The target is a PIN domain-containing protein from unclassified Betaproteobacteria, and the sequence shown may be one domain of it.

Target sequence: MPPALVLDCSVALAWYLEGESTDFTDSLLHAIPRLEIWVPTIWVLEFSNALFAAERRRRISAAERAQIVGQASLHSLNVDPHVMSLRQADEMSGQHNLTPYDAAYFELAQRRRLPLATLDAALVKAARAAKLPLLTDSSLFPEK

Starting binder, a nanobody: EVQLVESGGGLVQAGGSLRLSCVASGIDLDDNFLAWYRQPPGNERDWVATILFEITDYADSVKGRFTVSRDNAKNTLYLQMNSLEPEDTATYYCWDNQNSIWGQGTLVTVSS

Computed backbone of the complex, before any changes:
């Protein structure tokens, strides 16, 4: 069976936004066809929102946004249908010091026992503290 | 039965080198998400290194000294440990995330 992981939106955005790619993000992009990728239901909204924000800041044009959406839509993603209750979201966010959006990724990775692929500092910190298997570029997140 | 078996530990002087092996049986390691952890005496288990395909990552304390690698033909995960320090003294465990299994560990003791 192919290896599986939870993909944080931050990593996927790094593939398409100029100046954000690294050896880590490039290596992961090339590995995607060999991976079973899981995302929470909020992933689509987060990705889309980030692209519209980038357009508003004139980092990308409307044509570039449409092209990125087309390219990103070719990835075969498994959307986990679980929706946290309000209480669950509150508890997960408070326990791990995460926004509720980040908590959705953390909850998914924990429940499915999958590594979390992320470049979000809060998720990296939470994963380390909880000993959740993590795929990141640790050189960007010194252990202090 | 599915097992991971670490070997290659032992007593070594500071500045020395060891290569740890983790051999899988009952499963193929293939391109699984694999990791090395270590548990120093009296402490909790700490992450050391991770490998997925060609992607590797290391704890700050071992970066530049340790190298994780995999030989799928031998169904074996390796940890090459160079420039060993007394602080590297620990029981080393391999972990296969896809199968959710730990090895039983191999003891590394680094003397000054």
């Amino acid at each position: 069976m192919p290896p599986a992981l939870v993909l944080d939106c931050s990593v996927a955005l790094a593939w398409y936004l100029e100046g954000e790619s690294t050896d880590f993000t490039d290596s992961l992009l090339h590995a995607i066809p060999r991976l079973e990728i899981w995302v929470p239901t909020i992933w689509v909204l987060e990705f889309s929102n980030a692209l519209f924000a980038a357009e508003r800041r004139r980092r990308i044009s409307a044509a570039e946004r449409a092209q990125i959406v087309g390219q990103a839509s070719l990835h075969s993603l498994n959307v986990d249908p679980h929706v946290m209750s309000l209480r669950q979201a509150d508890e997960m966010s408070g326990q791990h010091n995460l926004t509720p959006y980040d908590a959705a990724y953390f909850e998914l990775a924990q429940r499915r026992r999958l590594p979390l692929a992320t470049l979000d500092a809060a998720l990296v910190k939470a994963a380390r503290a909880a000993k959740l298997p993590l795929l990141t570029d640790s050189s960007l997140f010194p252990e202090k | 039965e599915v097992q991971l078996v670490e070997s290659g530990g032992g007593l070594v002087q500071a500045g020395g080198s060891l290569r740890l092996s983790c051999v899988a049986s009952g499963i193929d390691l293939d391109d699984n998400f694999l990791a090395w952890y270590r548990q120093p005496p009296g402490n909790e288990r700490d992450w050391v290194a991770t490998i997925l395909f060609e992607i590797t990552d290391y704890a700050d304390s071992v970066k530049g000294r340790f190298t994780v690698s995999r030989d799928n033909a031998k169904n074996t995960l390796y940890l090459q440990m160079n420039s060993l320090e007394p602080e590297d003294t620990a029981t080393y465990y391999c972990w296969d995330n896809q199968n959710s299994i730990w090895g039983q560990g191999t003891l590394v003791t680094v003397s000054s």

Everything said here about structure or binding comes from computer prediction; none of it was measured in a laboratory.

The first step took the starting nanobody as the template, meaning the best design so far, and tried I55V. Residues are counted straight along each chain. I55 sits in the binder's CDR2, where its greasy side chain lay against F24, S27 and L28 on a target helix. Scored I55V. Verdict: a predicted loss. V55 still touched those three residues and also reached the target's L135, while the binder's D60 came up against the target's P142. The contact pattern therefore doesn't explain the drop. One possible reason is that valine, being smaller than isoleucine, filled the greasy site less well. The template kept I55.

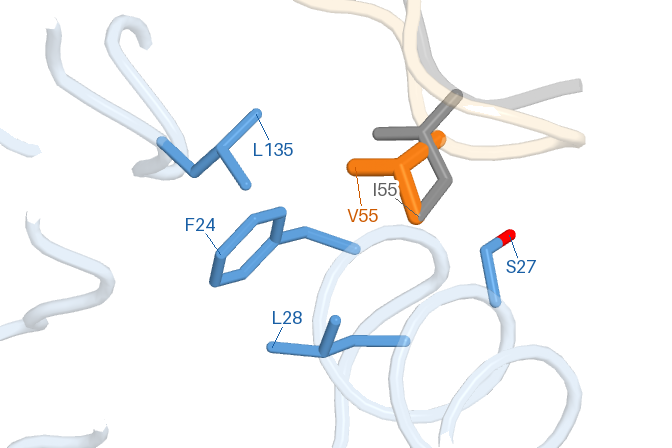
Close-up of I55V, with the old side chain in gray, the new one in orange and the target's F24, S27, L28 and L135 in blue. Here and below, any dashes link polar atoms that lie close in one sampled model; some don't hold up in repeat predictions, and the text doesn't count them.

The next step tried D31S in CDR1. In the template, the acidic D31 made only slight contact with the target's P3, a loop residue near the start of its chain. With D31S, the predicted hold of the binder on the target was about the same. S31 rested against P3 a little more fully. Since D31 had no strong partner in this model, swapping its charge for a small polar group probably cost little and gained little. The edit was not carried forward, so D31 stayed.

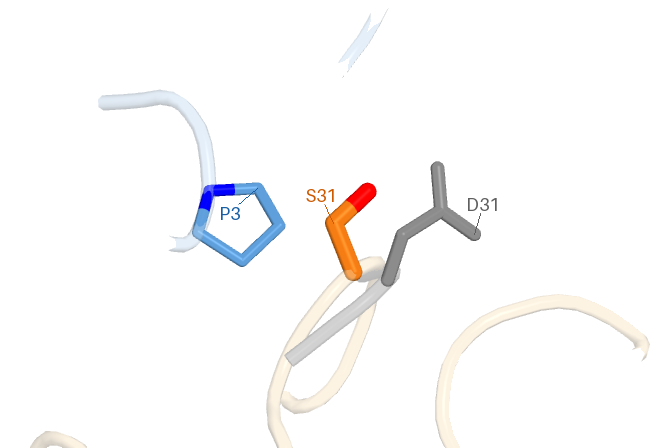
Close-up of D31S beside the target's P3.

The third step returned to CDR2 with L52M. L52 was a branched, greasy side chain packed against the target's P3, L35 and L135. The binder with L52M was a stronger predicted hit than the template, by a plain margin. M52 kept its contact with P3 and L135, and it touched L5, on a target strand, in place of L35. The binder's I55 also gained contact with L135. Methionine is greasy like leucine but longer and more flexible, which may have let it fit this pocket better. M52 became part of the template.

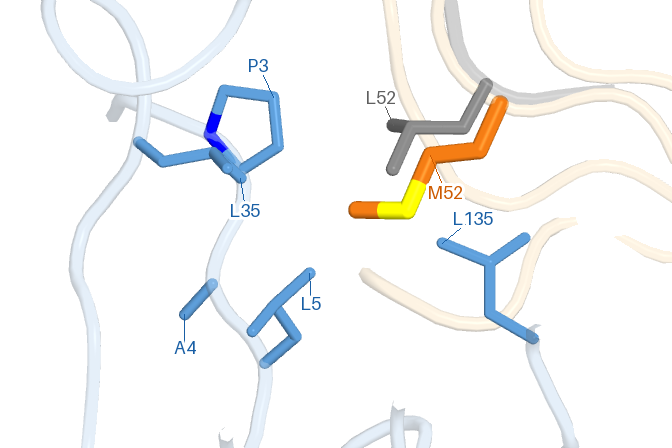
Close-up of L52M among the target's P3, A4, L5, L35 and L135.

Working from the template with M52, the next step tried Q98M in CDR3. Q98 is polar, and its side chain hydrogen-bonded to the backbone of the target's M1 and P2, at the very start of the target chain. Set against the template, Q98M was predicted to underperform it by a wide margin. The model gave no placement of the variant that could be trusted, so its new contacts can't be read. Methionine's side chain can't replace glutamine's hydrogen bonds to that backbone, and this is a likely reason for the loss. Q98 stayed.

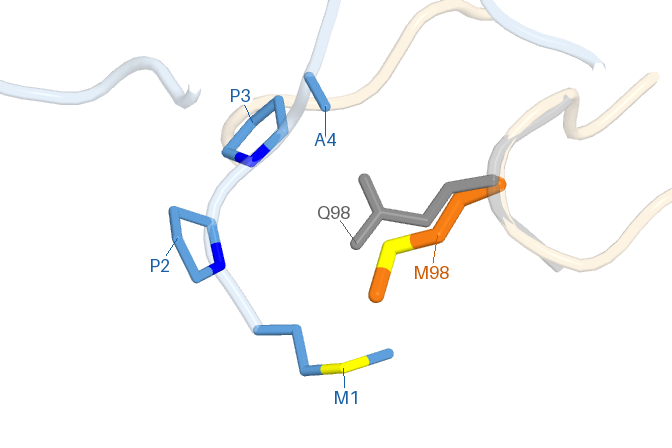
Close-up of Q98M, laid onto the earlier design's pose, near the target's M1, P2, P3 and A4.

N32V came next, in CDR1. N32 is polar and made only marginal contact with the target's P3. Predicted binding affinity following N32V turned out far lower. V32 made the same marginal contact with P3 as N32 had, so the contacts with the target don't account for so large a drop. The cause may lie within the binder itself, but the model doesn't show it. The template kept N32.

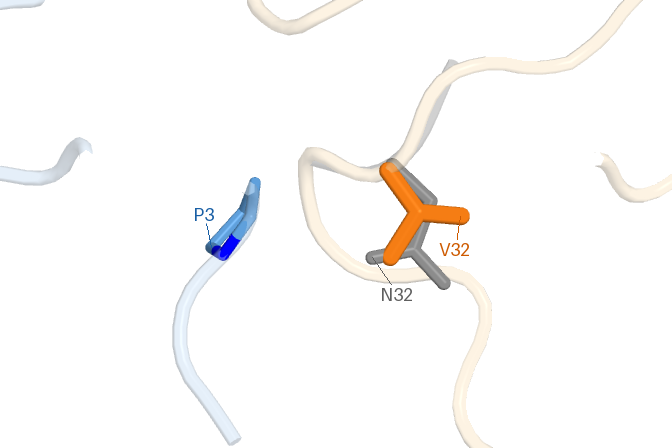
Close-up of N32V near the target's P3.

The following step tried D57Y in CDR2. D57 is a small acid that packed against S138, at a helix in the target, and hydrogen-bonded to both its side chain and its backbone. D57Y made predicted binding much weaker. No reliable pose came out of the model, so what Y57 would touch is unknown. Tyrosine is much bulkier than aspartate and carries no negative charge, so it was probably a poor substitute in a spot where a small acid had been bonded to S138. D57 stayed in the template.

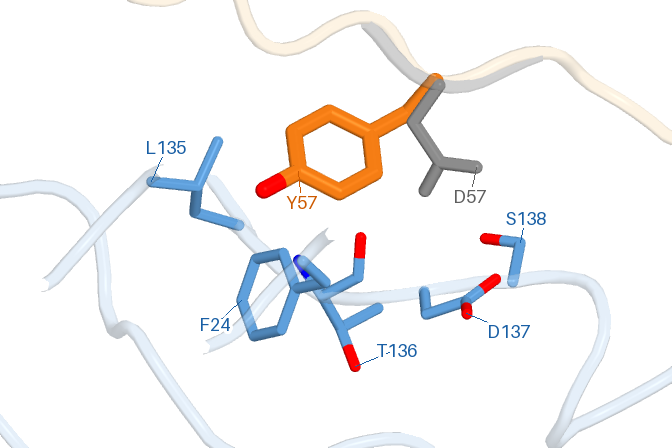
Close-up of D57Y, laid onto the earlier design's pose, with the target's F24, L135, T136, D137 and S138.

Position 31 came up again with D31L. The template had changed since D31S was tried: with M52 in place, D31 was modelled in a salt bridge with the target's R34. Scored D31L. Verdict: a large predicted loss. The model offered no dependable placement for the variant. Leucine is uncharged, so it could not have kept the salt bridge with R34, and that is the simplest explanation. D31 stayed.

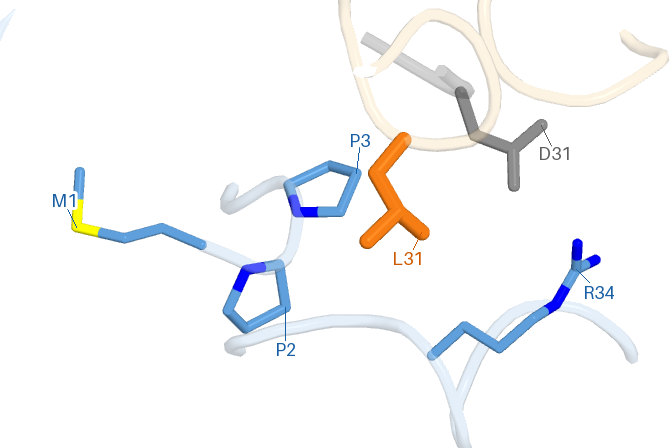
Close-up of D31L, laid onto the earlier design's pose, near the target's M1, P2, P3 and R34.

The next step put another greasy residue at the same place, D31V, again replacing the acid that paired with the target's R34. With D31V, the predicted hold of the binder on the target loosened greatly. This time the pose could be read. V31 lay against P3, and the binder's Q98 touched P3 too, but the salt bridge was gone. Elsewhere, I55 lost L135 and D57 lost its hydrogen bond to the backbone of S138. Contact with a proline probably did not make up for a lost charge pair. The template still carried D31.

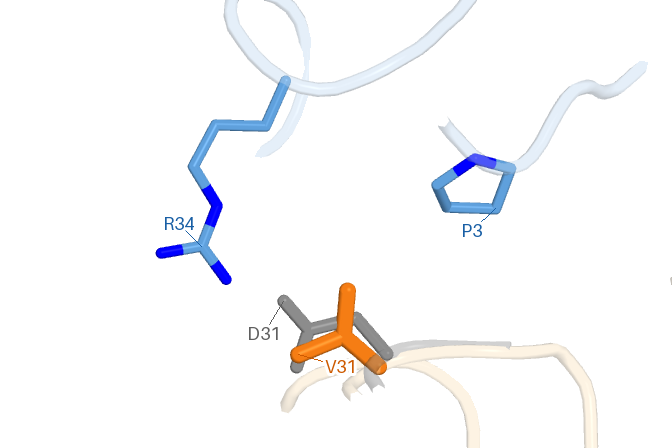
Close-up of D31V near the target's P3 and R34.

F53Y was tried next, in CDR2. F53 is a large aromatic residue that packed against the target's P3, A31, R34 and L35. Tyrosine has nearly the same shape but adds a hydroxyl group. The binder with F53Y was a much weaker predicted hit than the template. The variant had no pose worth trusting, so any new contacts remain unknown. A likely reason is that the added polar group was unwelcome in a largely greasy setting. F53 stayed.

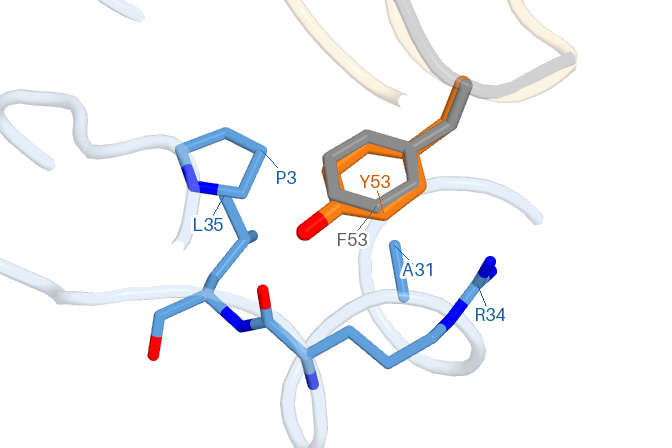
Close-up of F53Y, laid onto the earlier design's pose, with the target's P3, A31, R34 and L35.

The next step moved to CDR3 with S100W. S100 is small and polar, and it only grazed the target's R113, a loop residue. Set against the template, S100W was predicted to outperform it, by a plain margin. W100 packed against R113. The binder's D60 also drew closer to the target's E143, gaining a hydrogen bond from its backbone, although this brought two negative charges near each other. The large aromatic side chain probably helped by covering far more of R113 than serine could. The template now carried both M52 and W100.

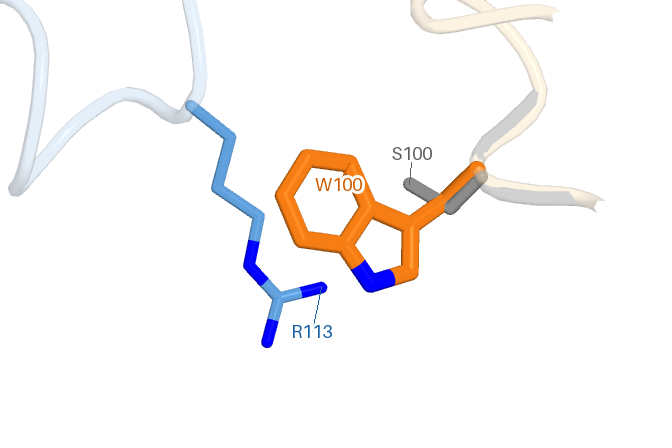
Close-up of S100W beside the target's R113.

N97L followed, also in CDR3. N97's side chain hydrogen-bonded to the backbone of the target's R113, and it packed against P133. Predicted binding affinity following N97L turned out far lower. L97 kept P133 but lost the hydrogen bond, and the whole pose shifted. The binder's F33 left P133 and L134 for P3 and L5, and the salt bridge between the binder's E44 and the target's K131 disappeared. Leucine has no polar group in its side chain to bond with the backbone of R113, which may be why the binder lost its place. N97 stayed.

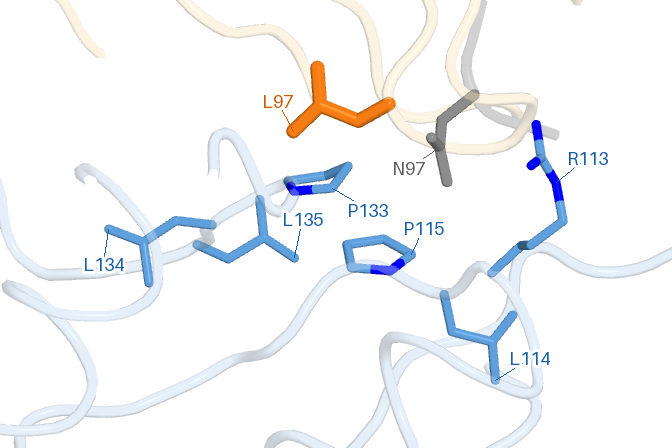
Close-up of N97L among the target's R113, L114, P115, P133, L134 and L135.

The next step tried F33S in CDR1. F33 packed its aromatic ring against a greasy patch of the target formed by P115, P133, L134 and L135. F33S made predicted binding much weaker. The model found no firm placement for the variant. Serine is small and polar, so it probably left that patch poorly covered. F33 stayed in the template.

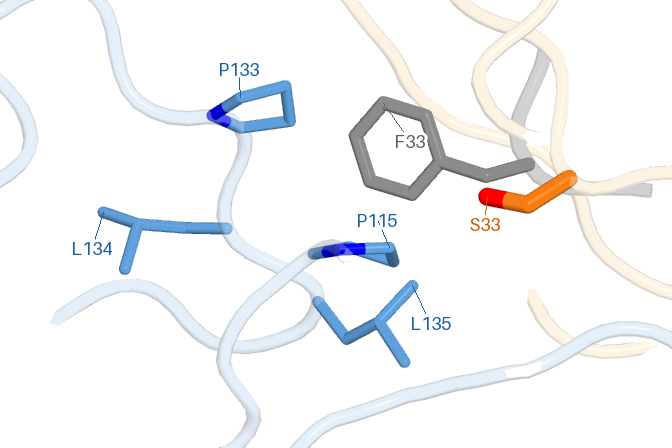
Close-up of F33S with the target's P115, P133, L134 and L135.

D57N then tested a much gentler change in CDR2. Asparagine is close to aspartate in size and still polar, but it has no charge. In the template, D57 still packed against the target's S138 and hydrogen-bonded to its side chain and backbone. Scored D57N. Verdict: a large predicted loss. N57 hydrogen-bonded to the backbone of T136 instead, and the contacts around the target's E143 and K144 rearranged. The negative charge therefore seems to have mattered for holding S138, since similar size and polarity were not enough. D57 stayed.

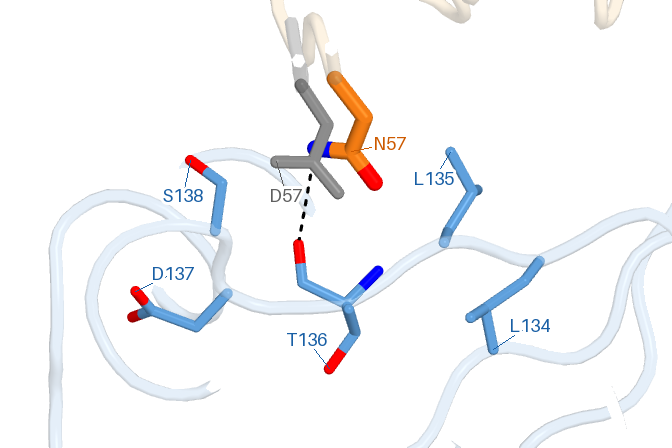
Close-up of D57N with the target's L134, L135, T136, D137 and S138.

D57Y then came round a second time, now on the template with W100. D57 had the same bonds to the target's S138 as before. With D57Y, the predicted hold of the binder on the target again loosened greatly. Once more no trustworthy pose emerged. The larger CDR3 residue had not made tyrosine acceptable here, which fits the idea that this site calls for a small acid. D57 was kept.

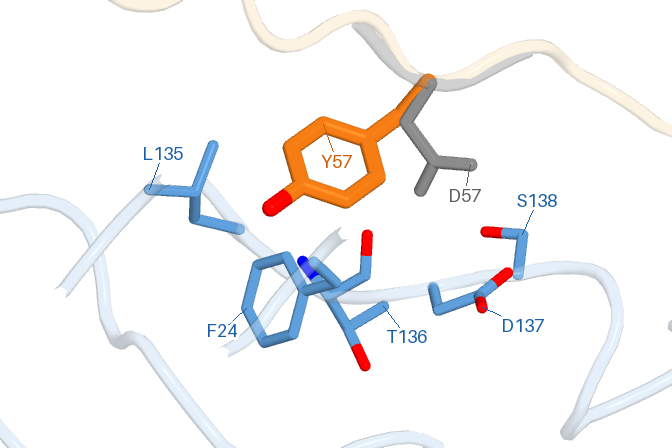
Close-up of D57Y on the later template, laid onto the earlier design's pose, with the target's F24, L135, T136, D137 and S138.

The next step tried W100D, replacing the tryptophan that packed against the target's R113 with a small acid. On charge alone, an acid facing an arginine might look attractive. The binder with W100D was a much weaker predicted hit than the template. The variant's pose could not be relied on, so whether D100 would pair with R113 is unknown. The broad contact of the aromatic ring was probably worth more than an opposite charge. W100 stayed.

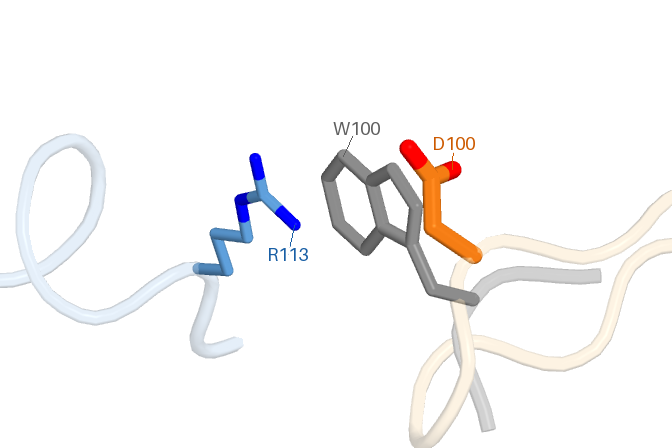
Close-up of W100D, laid onto the earlier design's pose, beside the target's R113.

F33L returned to CDR1, where F33 still packed against the target's P115, P133, L134 and L135. Leucine is greasy too, but smaller and without a ring. Set against the template, F33L was predicted to underperform it by a wide margin. L33 kept only P115 from that patch. The backbone hydrogen bonds from the binder's R45 to K131 and from D60 to E143 were also lost. Leucine was probably too small to span the patch as phenylalanine did. F33 stayed.

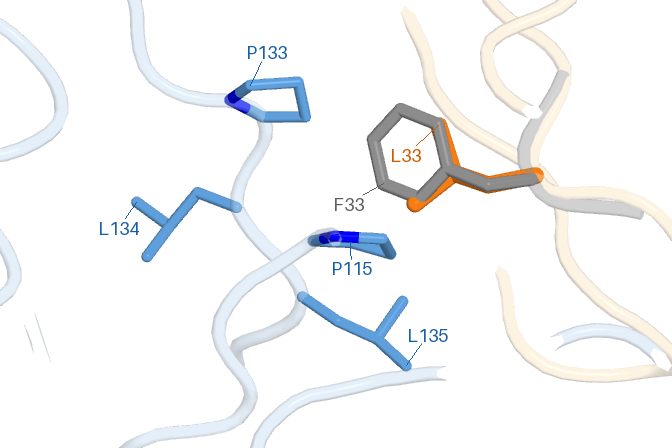
Close-up of F33L with the target's P115, P133, L134 and L135.

That was the last step. The best design overall was the starting nanobody with two edits, L52M and S100W, and its predicted binding was far better than the start's.

Final binder: EVQLVESGGGLVQAGGSLRLSCVASGIDLDDNFLAWYRQPPGNERDWVATIMFEITDYADSVKGRFTVSRDNAKNTLYLQMNSLEPEDTATYYCWDNQNWIWGQGTLVTVSS

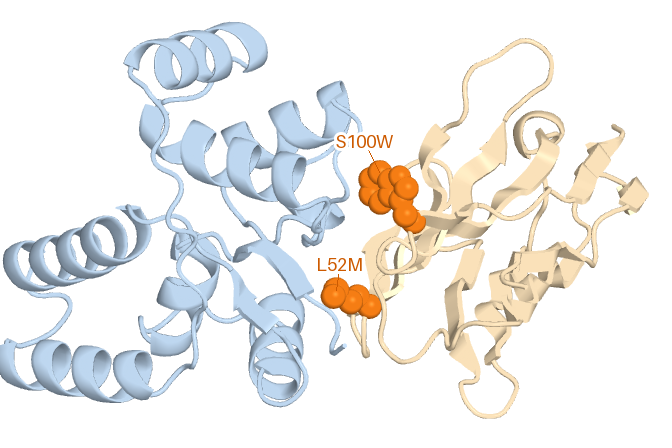
The whole final complex, with the target in pale blue, the binder in pale orange and the side chains that differ from the start as orange spheres.

Taken together, the predictions favor a binder that sets greasy side chains against this target's greasy patches and fixes them in place with a few well-placed polar and charged ones. In CDR1, position 33 wants a full aromatic ring against P115, P133, L134 and L135, since both serine and the smaller leucine fell far short. In CDR2, position 53 wants phenylalanine, without tyrosine's hydroxyl; position 52 favors methionine over leucine; and position 55 favors isoleucine over the slightly smaller valine.

The polar positions look just as demanding. Position 57 wants aspartate for S138, as neither asparagine nor tyrosine would do. Position 31 favors an acid that can pair with R34, and greasy replacements are best avoided there. Serine did no harm at that position in the starting design, but it was never tried once the salt bridge had appeared. In CDR3, N97 and Q98 are best kept for their hydrogen bonds to the target's backbone, and position 100 favors a large aromatic against R113 over a small polar or acidic residue. N32 is also best left alone, though the contacts don't say why.